# Side-chain requirements of a minibinder for a GAD-like domain

A phenylalanine on one β-strand stood at the centre of the site examined here, within reach of both a strand and the helix of the binder. The target was a GAD-like domain-containing protein from Gammaproteobacteria, possibly a single domain of it, and the binder was a 65-residue minibinder. All structures, and all gains, losses and neutral effects, were estimated by computation rather than measured.

Target sequence: MNDEYLEFVLSKFGVPTDVLAATSEQVESYRGILTDRLLEYWQQLGFSGFKEGLFWITNPSDFEDVLESFLEGTEFADYDNYHVIARSAYGELFLWGG

Starting binder sequence: DNPLLALSRDEEDDAIYAYLFEGGKLIRYRLVNEGGGKEIEAEEVKDPRMIELMEIAKPLVVPPN

Computed backbone of the complex, before any changes:
């Protein structure tokens, strides 16, 4: 099951063009906050960039200030359990919380 | 239960857009900064680039059915 999703990502994006390895401390700091599936991808792929930076799997801790700036003044401003798990080359931030 | 959400900033009109899948379609909401007009309008996104990015990102956090 998990191999099937890894193969899907690689089939859409190809091999990563950039890699930043995730440490065990980073993975465990998000245990119970993010899905086990995403944490498993971090362990296998790190915080990887694909297609020369078109899509990045991100370390959410690097984007907390940026996310706060996006949400300020919106109905989501008090919503502090979303995390930036990916981004695009065009500045889109992909969020998940739960 | 929690969907994948994407946010973007449009530099031309200083607006924040929120994207999420609703009913199998990608829907965009325009979020307006305080002090501007409040016109929150949901519209279907047909841009294949954005649809593809959302479809690729979704399985990272949302299990398939």
């Amino acid at each position: 099951m998990n191999d099937e999703y890894l193969e899907f990502v690689l089939s859409k994006f190809g091999v990563p063009t950039d890699v930043l390895a995730a440490t065990s401390e980073q993975v465990e700091s998000y245990r119970g906050i993010l899905t086990d599936r995403l944490l498993e991808y971090w362990q296998q792929l790190g915080f990887s960039g694909f297609k020369e930076g078109l899509f990045w799997i991100t370390n959410p801790s690097d984007f907390e200030d940026v996310l706060e700036s996006f949400l300020e003044g919106t109905e989501f401003a008090d919503y502090d359990n979303y995390h930036v798990i990916a981004r695009s080359a065009y500045g889109e931030l992909f969020l998940w919380g739960g | 239960d929690n969907p994948l959400l994407a946010l973007s900033r449009d530099e031309e009109d200083d607006a924040i857009y929120a994207y999420l899948f609703e009913g199998g379609k990608l829907i965009r909401y325009r979020l307006v900064n305080e002090g501007g007009g409040k016109e929150i309008e949901a519209e279907e996104v047909k841009d294949p680039r954005m649809i593809e990015l959302m479809e690729i990102a979704k399985p990272l956090v949302v299990p398939p059915n």

In the starting model, the binder's first strand paired with the target backbone at Leu93 and Leu95, on either side of that central residue, Phe94. The binder's helix covered target Phe55 and Phe94. Every substitution below was made in the binder, and each mutant was compared with its parent, the best design up to that point.

## 1. Ala6Phe, Arg49Asn and Val61Thr

This mutant was predicted to bind far worse than the parent. No reliable complex was obtained. Previously, strand residue Ala6 had lain against target Phe94, while in the helix Arg49 had formed a salt bridge with target Glu92 and Val61 had met target Ile85 and Trp96. Added bulk, lost charge or added polarity could each have been responsible.

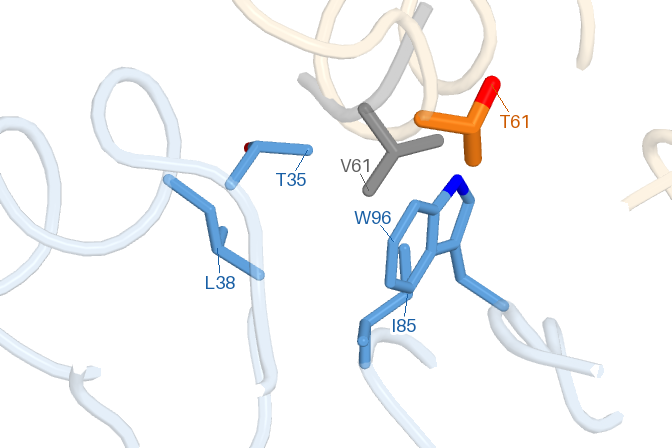
Val61Thr is shown with target Thr35, Leu38, Ile85 and Trp96, with the old side chain in gray, the new in orange and target residues in blue. The close-ups each come from a single predicted structure, whose polar contacts are dashed; a bond that most other predictions lack is treated as absent in the text.

## 2. Ala6Ser, Leu7Phe and Pro59Tyr

Weaker binding was computed for these substitutions. Ser6 added a hydrogen bond to the backbone of target Leu93, and Tyr59, in the helix, reached target Phe8 as well as Tyr5. Phe7 retained its strand pairing but exchanged target Leu95 for Phe76. Binder Leu4 and Leu5 also lost contacts, suggesting that the first strand sat less snugly.

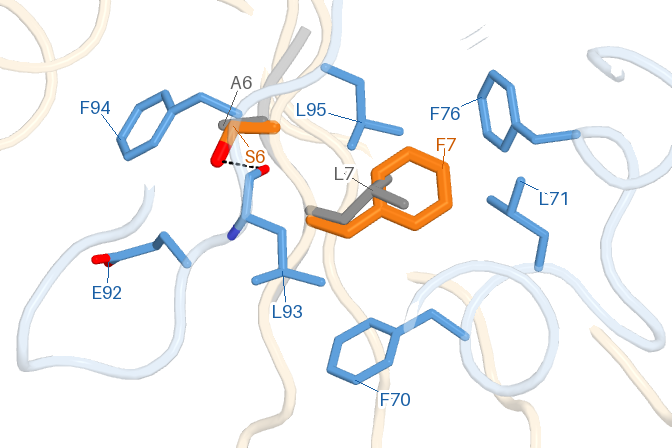
Leu7Phe and Ala6Ser are shown with target Phe70, Phe76, Leu93, Phe94 and Leu95.

## 3. Arg49Asn and Met50Asp

Relative to the parent, this pair greatly lowered predicted affinity. The complex could not be modelled with confidence. Asparagine could not reproduce the salt bridge from Arg49 to target Glu92. Aspartate would have put a negative charge where Met50 had touched that same glutamate and target Phe94, so repulsion plausibly contributed.

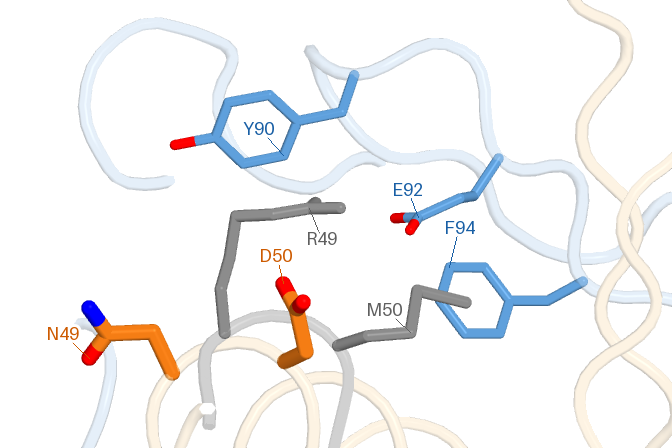
Met50Asp and Arg49Asn are shown with target Tyr90, Glu92 and Phe94.

## 4. Val32Lys, Ile56Asp and Pro64Leu

The prediction for this mutant was strongly unfavorable. Asp56 remained against target Lys12 and Phe13 and gained a salt bridge with the lysine, perhaps too little to repay partly burying a carboxylate beside an aromatic ring. Lys32 found no lasting partner, and Leu64, in the tail, met target Tyr5. Binder Asn2 lost its hydrogen bonds to target Trp96 and Gly97.

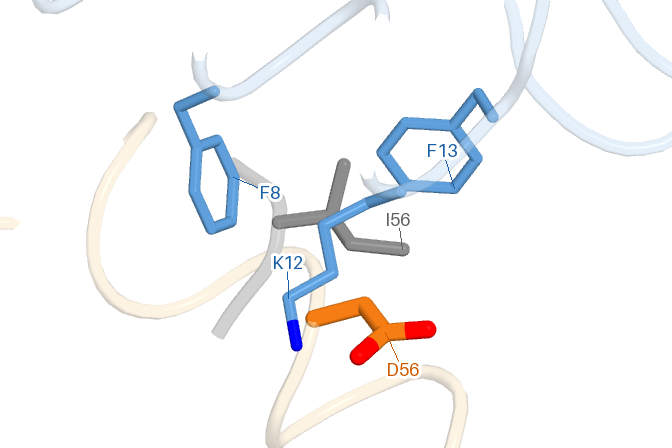
Ile56Asp is shown with target Phe8, Lys12 and Phe13.

## 5. Leu5Ile and Leu31Ile

Introducing these substitutions gave tighter predicted binding, and the mutant became the parent. Ile5 kept the backbone bond to target Leu95 but lost leucine's side-chain contacts, while Ile31 kept target Phe76 and released Thr74. Elsewhere, binder Lys38 formed a salt bridge with target Glu75. The contacts did not clearly explain the gain, although both positions lay in strands, which β-branched isoleucine generally suits.

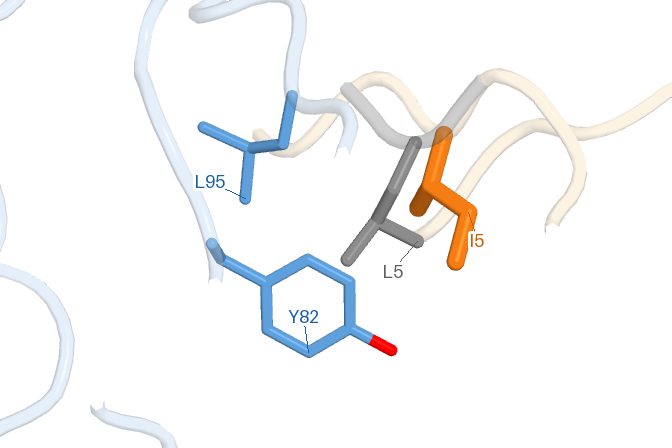
Leu5Ile is shown with target Tyr82 and Leu95.

## 6. Glu41Ser, Ile56Met and Val61Phe

Against the new parent, binding was predicted to be much worse. Position 41 stayed out of contact. Met56 retained target Phe13 and Phe55 and reached Lys51, but left Phe8, Val9 and Lys12. Phe61 added target Ile85 and Leu95 while losing valine's backbone hydrogen bond to Trp96, possibly because the ring needed more room.

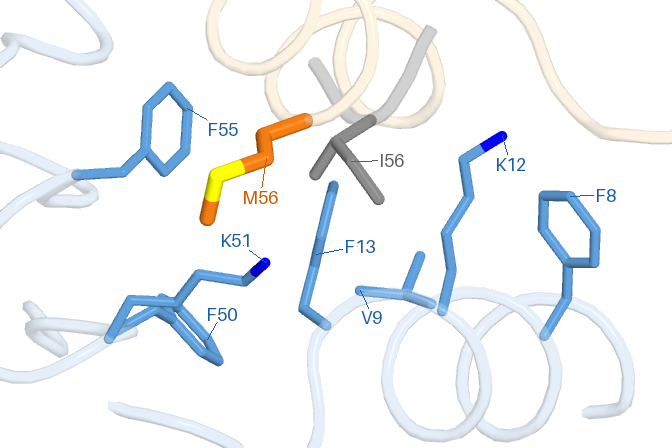
Ile56Met is shown with target Phe8, Val9, Lys12, Phe13, Lys51 and Phe55.

## 7. Ser8Ala, Met54Phe and Val61Tyr

The calculation gave much weaker binding for this mutant. Ala8 and Phe54 kept their predecessors' target partners, Glu92 and Phe94 respectively. Tyr61 reached target Ile85 and hydrogen-bonded to the Leu95 backbone, but binder Arg49 lost its salt bridge. Two added rings may have shifted the helix.

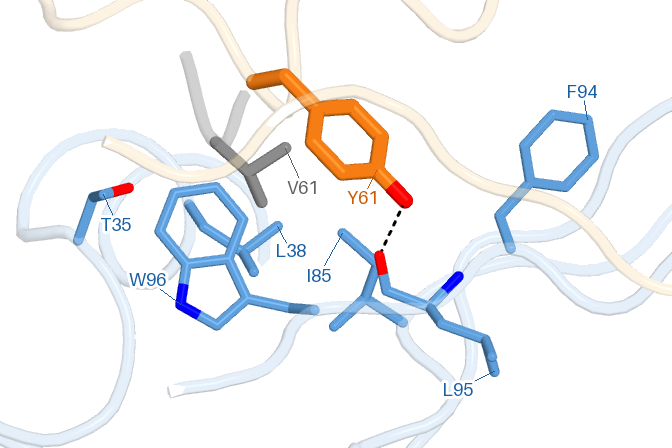
Val61Tyr is shown with target Ile85, Phe94, Leu95 and Trp96.

## 8. Pro3His, Arg9Lys and Ile56Met

These substitutions raised predicted affinity above that of the parent and were carried forward. Pro3 had only grazed the target, whereas His3 formed a backbone hydrogen bond with target Gly97, perhaps because histidine has the amide hydrogen that proline lacks. Lys9, in a loop, stayed against target Phe70. Met56 made the same contacts as in mutant 6, implying that the earlier loss owed more to its companions.

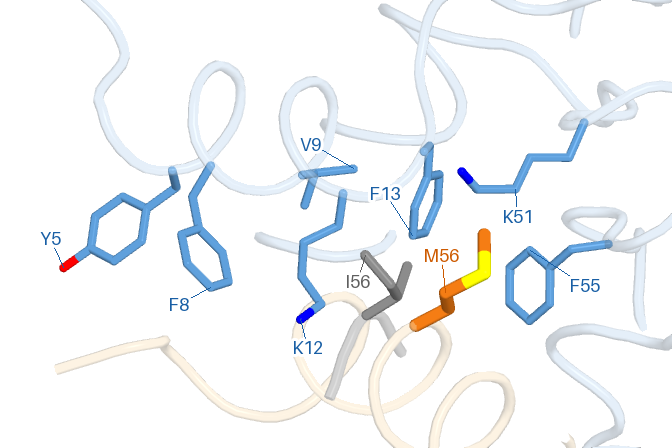
Ile56Met is shown with target Tyr5, Lys12, Phe13, Lys51 and Phe55.

## 9. His3Thr and Val61Tyr

For this pair, the computed verdict was markedly unfavorable. Thr3 lacked the backbone bond to target Gly97. Tyr61 again bonded to target Leu95, while binder Ile5 lost target Tyr82 and binder Leu4 moved from target Trp96 to Phe94. The tyrosine may have disturbed the adjacent strand pairing.

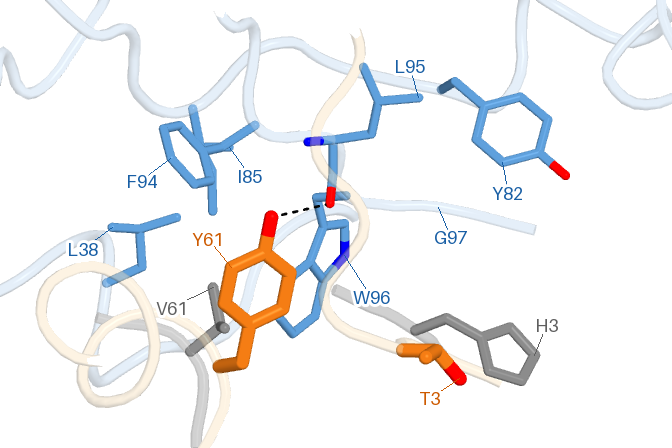
Val61Tyr and His3Thr are shown with target Tyr82, Ile85, Leu95, Trp96 and Gly97.

## 10. Asp1Glu, Ile31Trp and Met54Ala

With these substitutions, modelled binding became much looser. Position 1 remained peripheral, and Trp31 reached target Glu75 and Phe76, where isoleucine had made no persistent contact in this parent. Ala54 scarcely reached target Phe94, which binder Leu53 also lost. Uncovering that central ring probably outweighed any benefit at the edge.

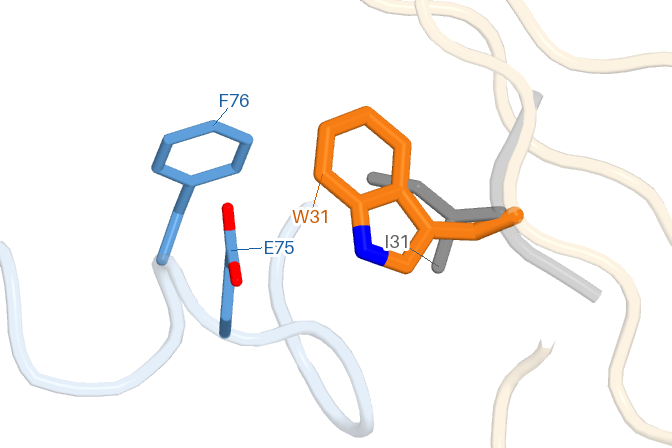
Ile31Trp is shown with target Glu75 and Phe76.

## 11. Lys9Trp, Leu53Met and Val61Tyr

This mutant was judged a far poorer binder in the prediction. Trp9 still met target Phe70, and Met53 added target Phe55 to leucine's contacts. Tyr61 repeated its bond to target Leu95, while binder Leu4 and Val62 both lost target Trp96. Tyrosine had now accompanied a large predicted loss with three different sets of companions, which implicated it without isolating it.

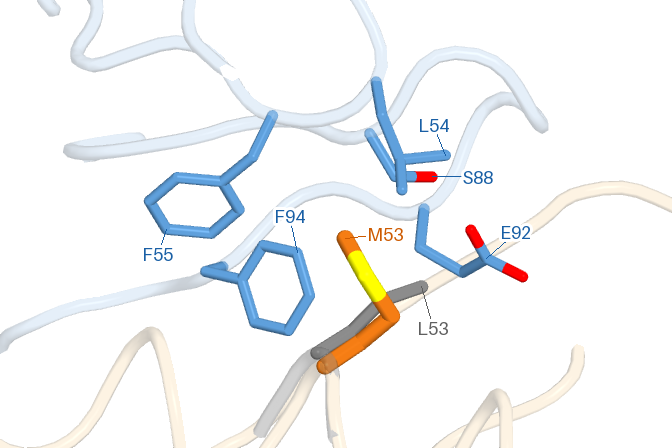
Leu53Met is shown with target Leu54, Phe55, Ser88 and Phe94.

## 12. Ala6Gln, Ile16Phe and Val61Pro

A large fall in affinity was computed for this combination. No dependable binding arrangement emerged. Glutamine may have crowded target Phe94, and phenylalanine may have overfilled the space that Ile16, in the second strand, occupied beside target Phe70 and Thr74. Proline could also have distorted the end of the helix.

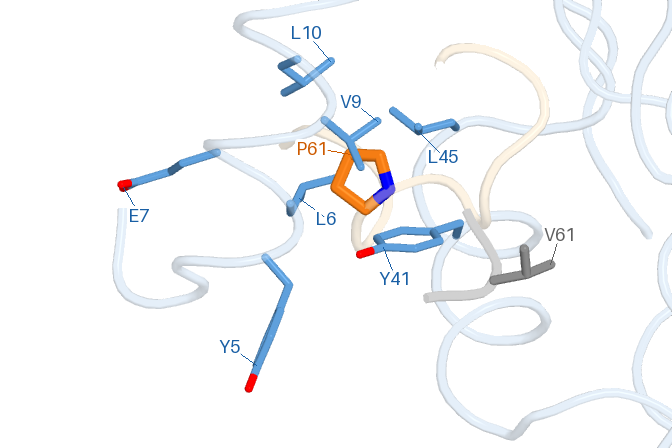
Val61Pro is shown with target Tyr5, Val9 and Tyr41, with the mutant laid onto the earlier design's pose.

## 13. Val32Pro, Asn33Val and Pro59Leu

With the parent as baseline, these substitutions increased predicted affinity, and all three were retained. Pro32 only brushed the target, but Val33 lay against the target loop at Gly73 and Thr74, which asparagine had not engaged. Binder Glu34 gained a backbone bond to that glycine. Leu59 kept target Phe8 and exchanged Val9 for Lys12 and Phe13. Better nonpolar coverage at either patch could have accounted for the gain.

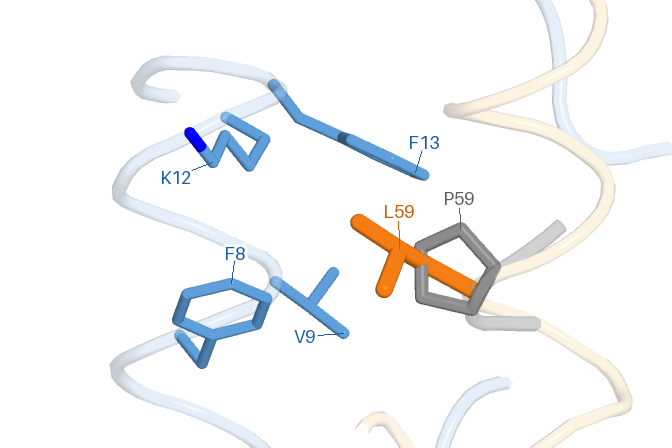
Pro59Leu is shown with target Phe8, Val9, Lys12 and Phe13.

## 14. Ala6Ser, Lys9Tyr and Ala57Trp

The modelled effect of this set was strongly unfavorable. Ser6 and Tyr9 kept the existing contacts with target Phe94 and Phe70. Trp57 extended beyond alanine's partners, target Phe55 and Phe94, to Ile85 and Leu95, hydrogen-bonding to the latter's backbone. Binder Leu7 lost target Phe70, however, suggesting that the indole had wedged into an already close-fitting interface.

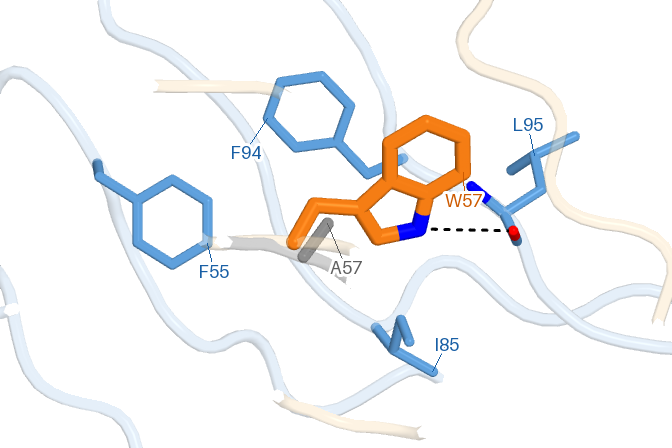
Ala57Trp is shown with target Phe55, Ile85, Phe94 and Leu95.

## 15. Asp1Ser, Val62Trp and Pro64Trp

These terminal substitutions left predicted binding about the same, and the parent was kept. Ser1 remained peripheral, and Trp62 lost valine's contact with target Trp96. Trp64 retained target Tyr5 and Phe8, reached Arg37 and hydrogen-bonded to Tyr41. The changes may have cancelled out, or the tail may have contributed little.

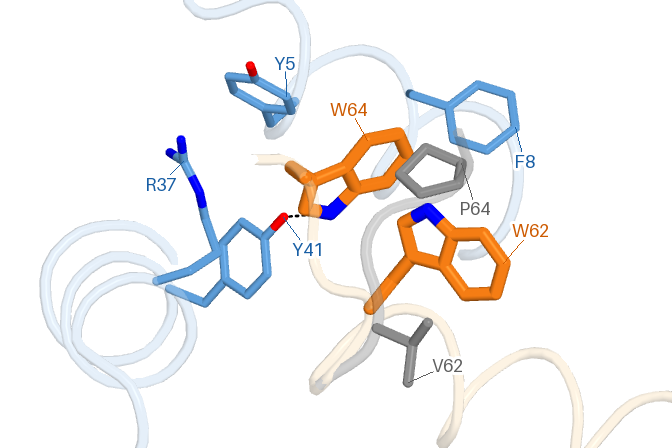
Pro64Trp and Val62Trp are shown with target Tyr5, Phe8, Arg37 and Tyr41, with the old binder laid onto the new pose.

## 16. Ile5Tyr, Ala6Asp and Leu7Tyr

Compared with the parent, this mutant was expected to bind far worse. All three new residues only skimmed the target, and the backbone bonds to target Leu93 and Leu95 disappeared. Two large rings and a charge beside target Phe94 apparently prevented the strands from pairing.

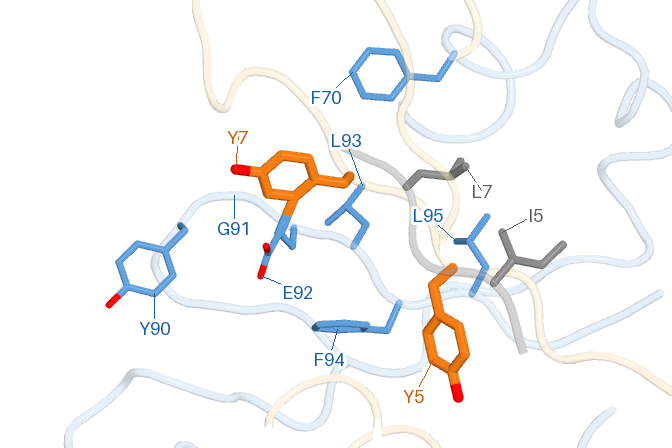
Leu7Tyr and Ile5Tyr are shown with target Phe70, Leu93, Phe94 and Leu95.

## The final design and the preferences of the site

Mutant 13 was the best design overall, with a confidently modelled interface and far better predicted binding than the starting binder. It carried Pro3His, Leu5Ile, Arg9Lys, Leu31Ile, Val32Pro, Asn33Val, Ile56Met and Pro59Leu.

Final binder sequence: DNHLIALSKDEEDDAIYAYLFEGGKLIRYRIPVEGGGKEIEAEEVKDPRMIELMEMAKLLVVPPN

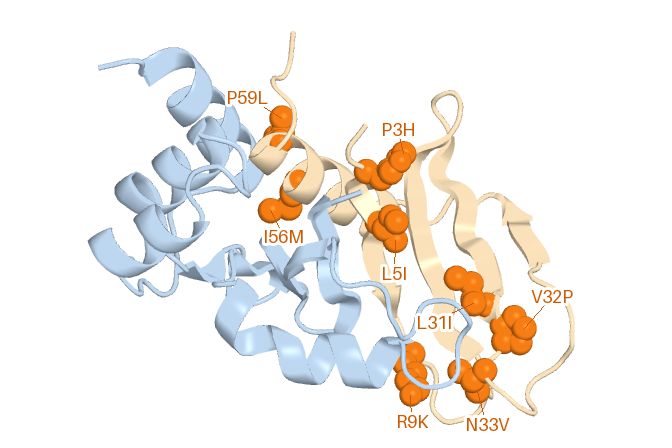
The whole final complex is shown with the target in pale blue, the binder in pale orange and side chains differing from the start as orange spheres.

Because substitutions were always made together, preferences at single positions remained inferences. The predictions favored a binder strand paired through positions 3, 5 and 7 with target Gly97, Leu95 and Leu93, carrying aliphatic residues at 5 and 7 and alanine at 6. In the binder's helix, they favored Met50, Leu53, Met54 and a small Ala57 around target Phe94, Arg49 opposite target Glu92, and a compact Val61 beside target Ile85 and Trp96. Nonpolar side chains at binder positions 56 and 59 suited the patch around target Phe13, as did those at 31 and 33 near target Thr74.

The predictions disfavored acidic residues at binder positions 6, 50 and 56, loss of the arginine at 49, and either shortening or aromatic replacement of Met54. They also weighed against large rings at binder positions 5 to 7, 57 and 61, even where those rings added contacts.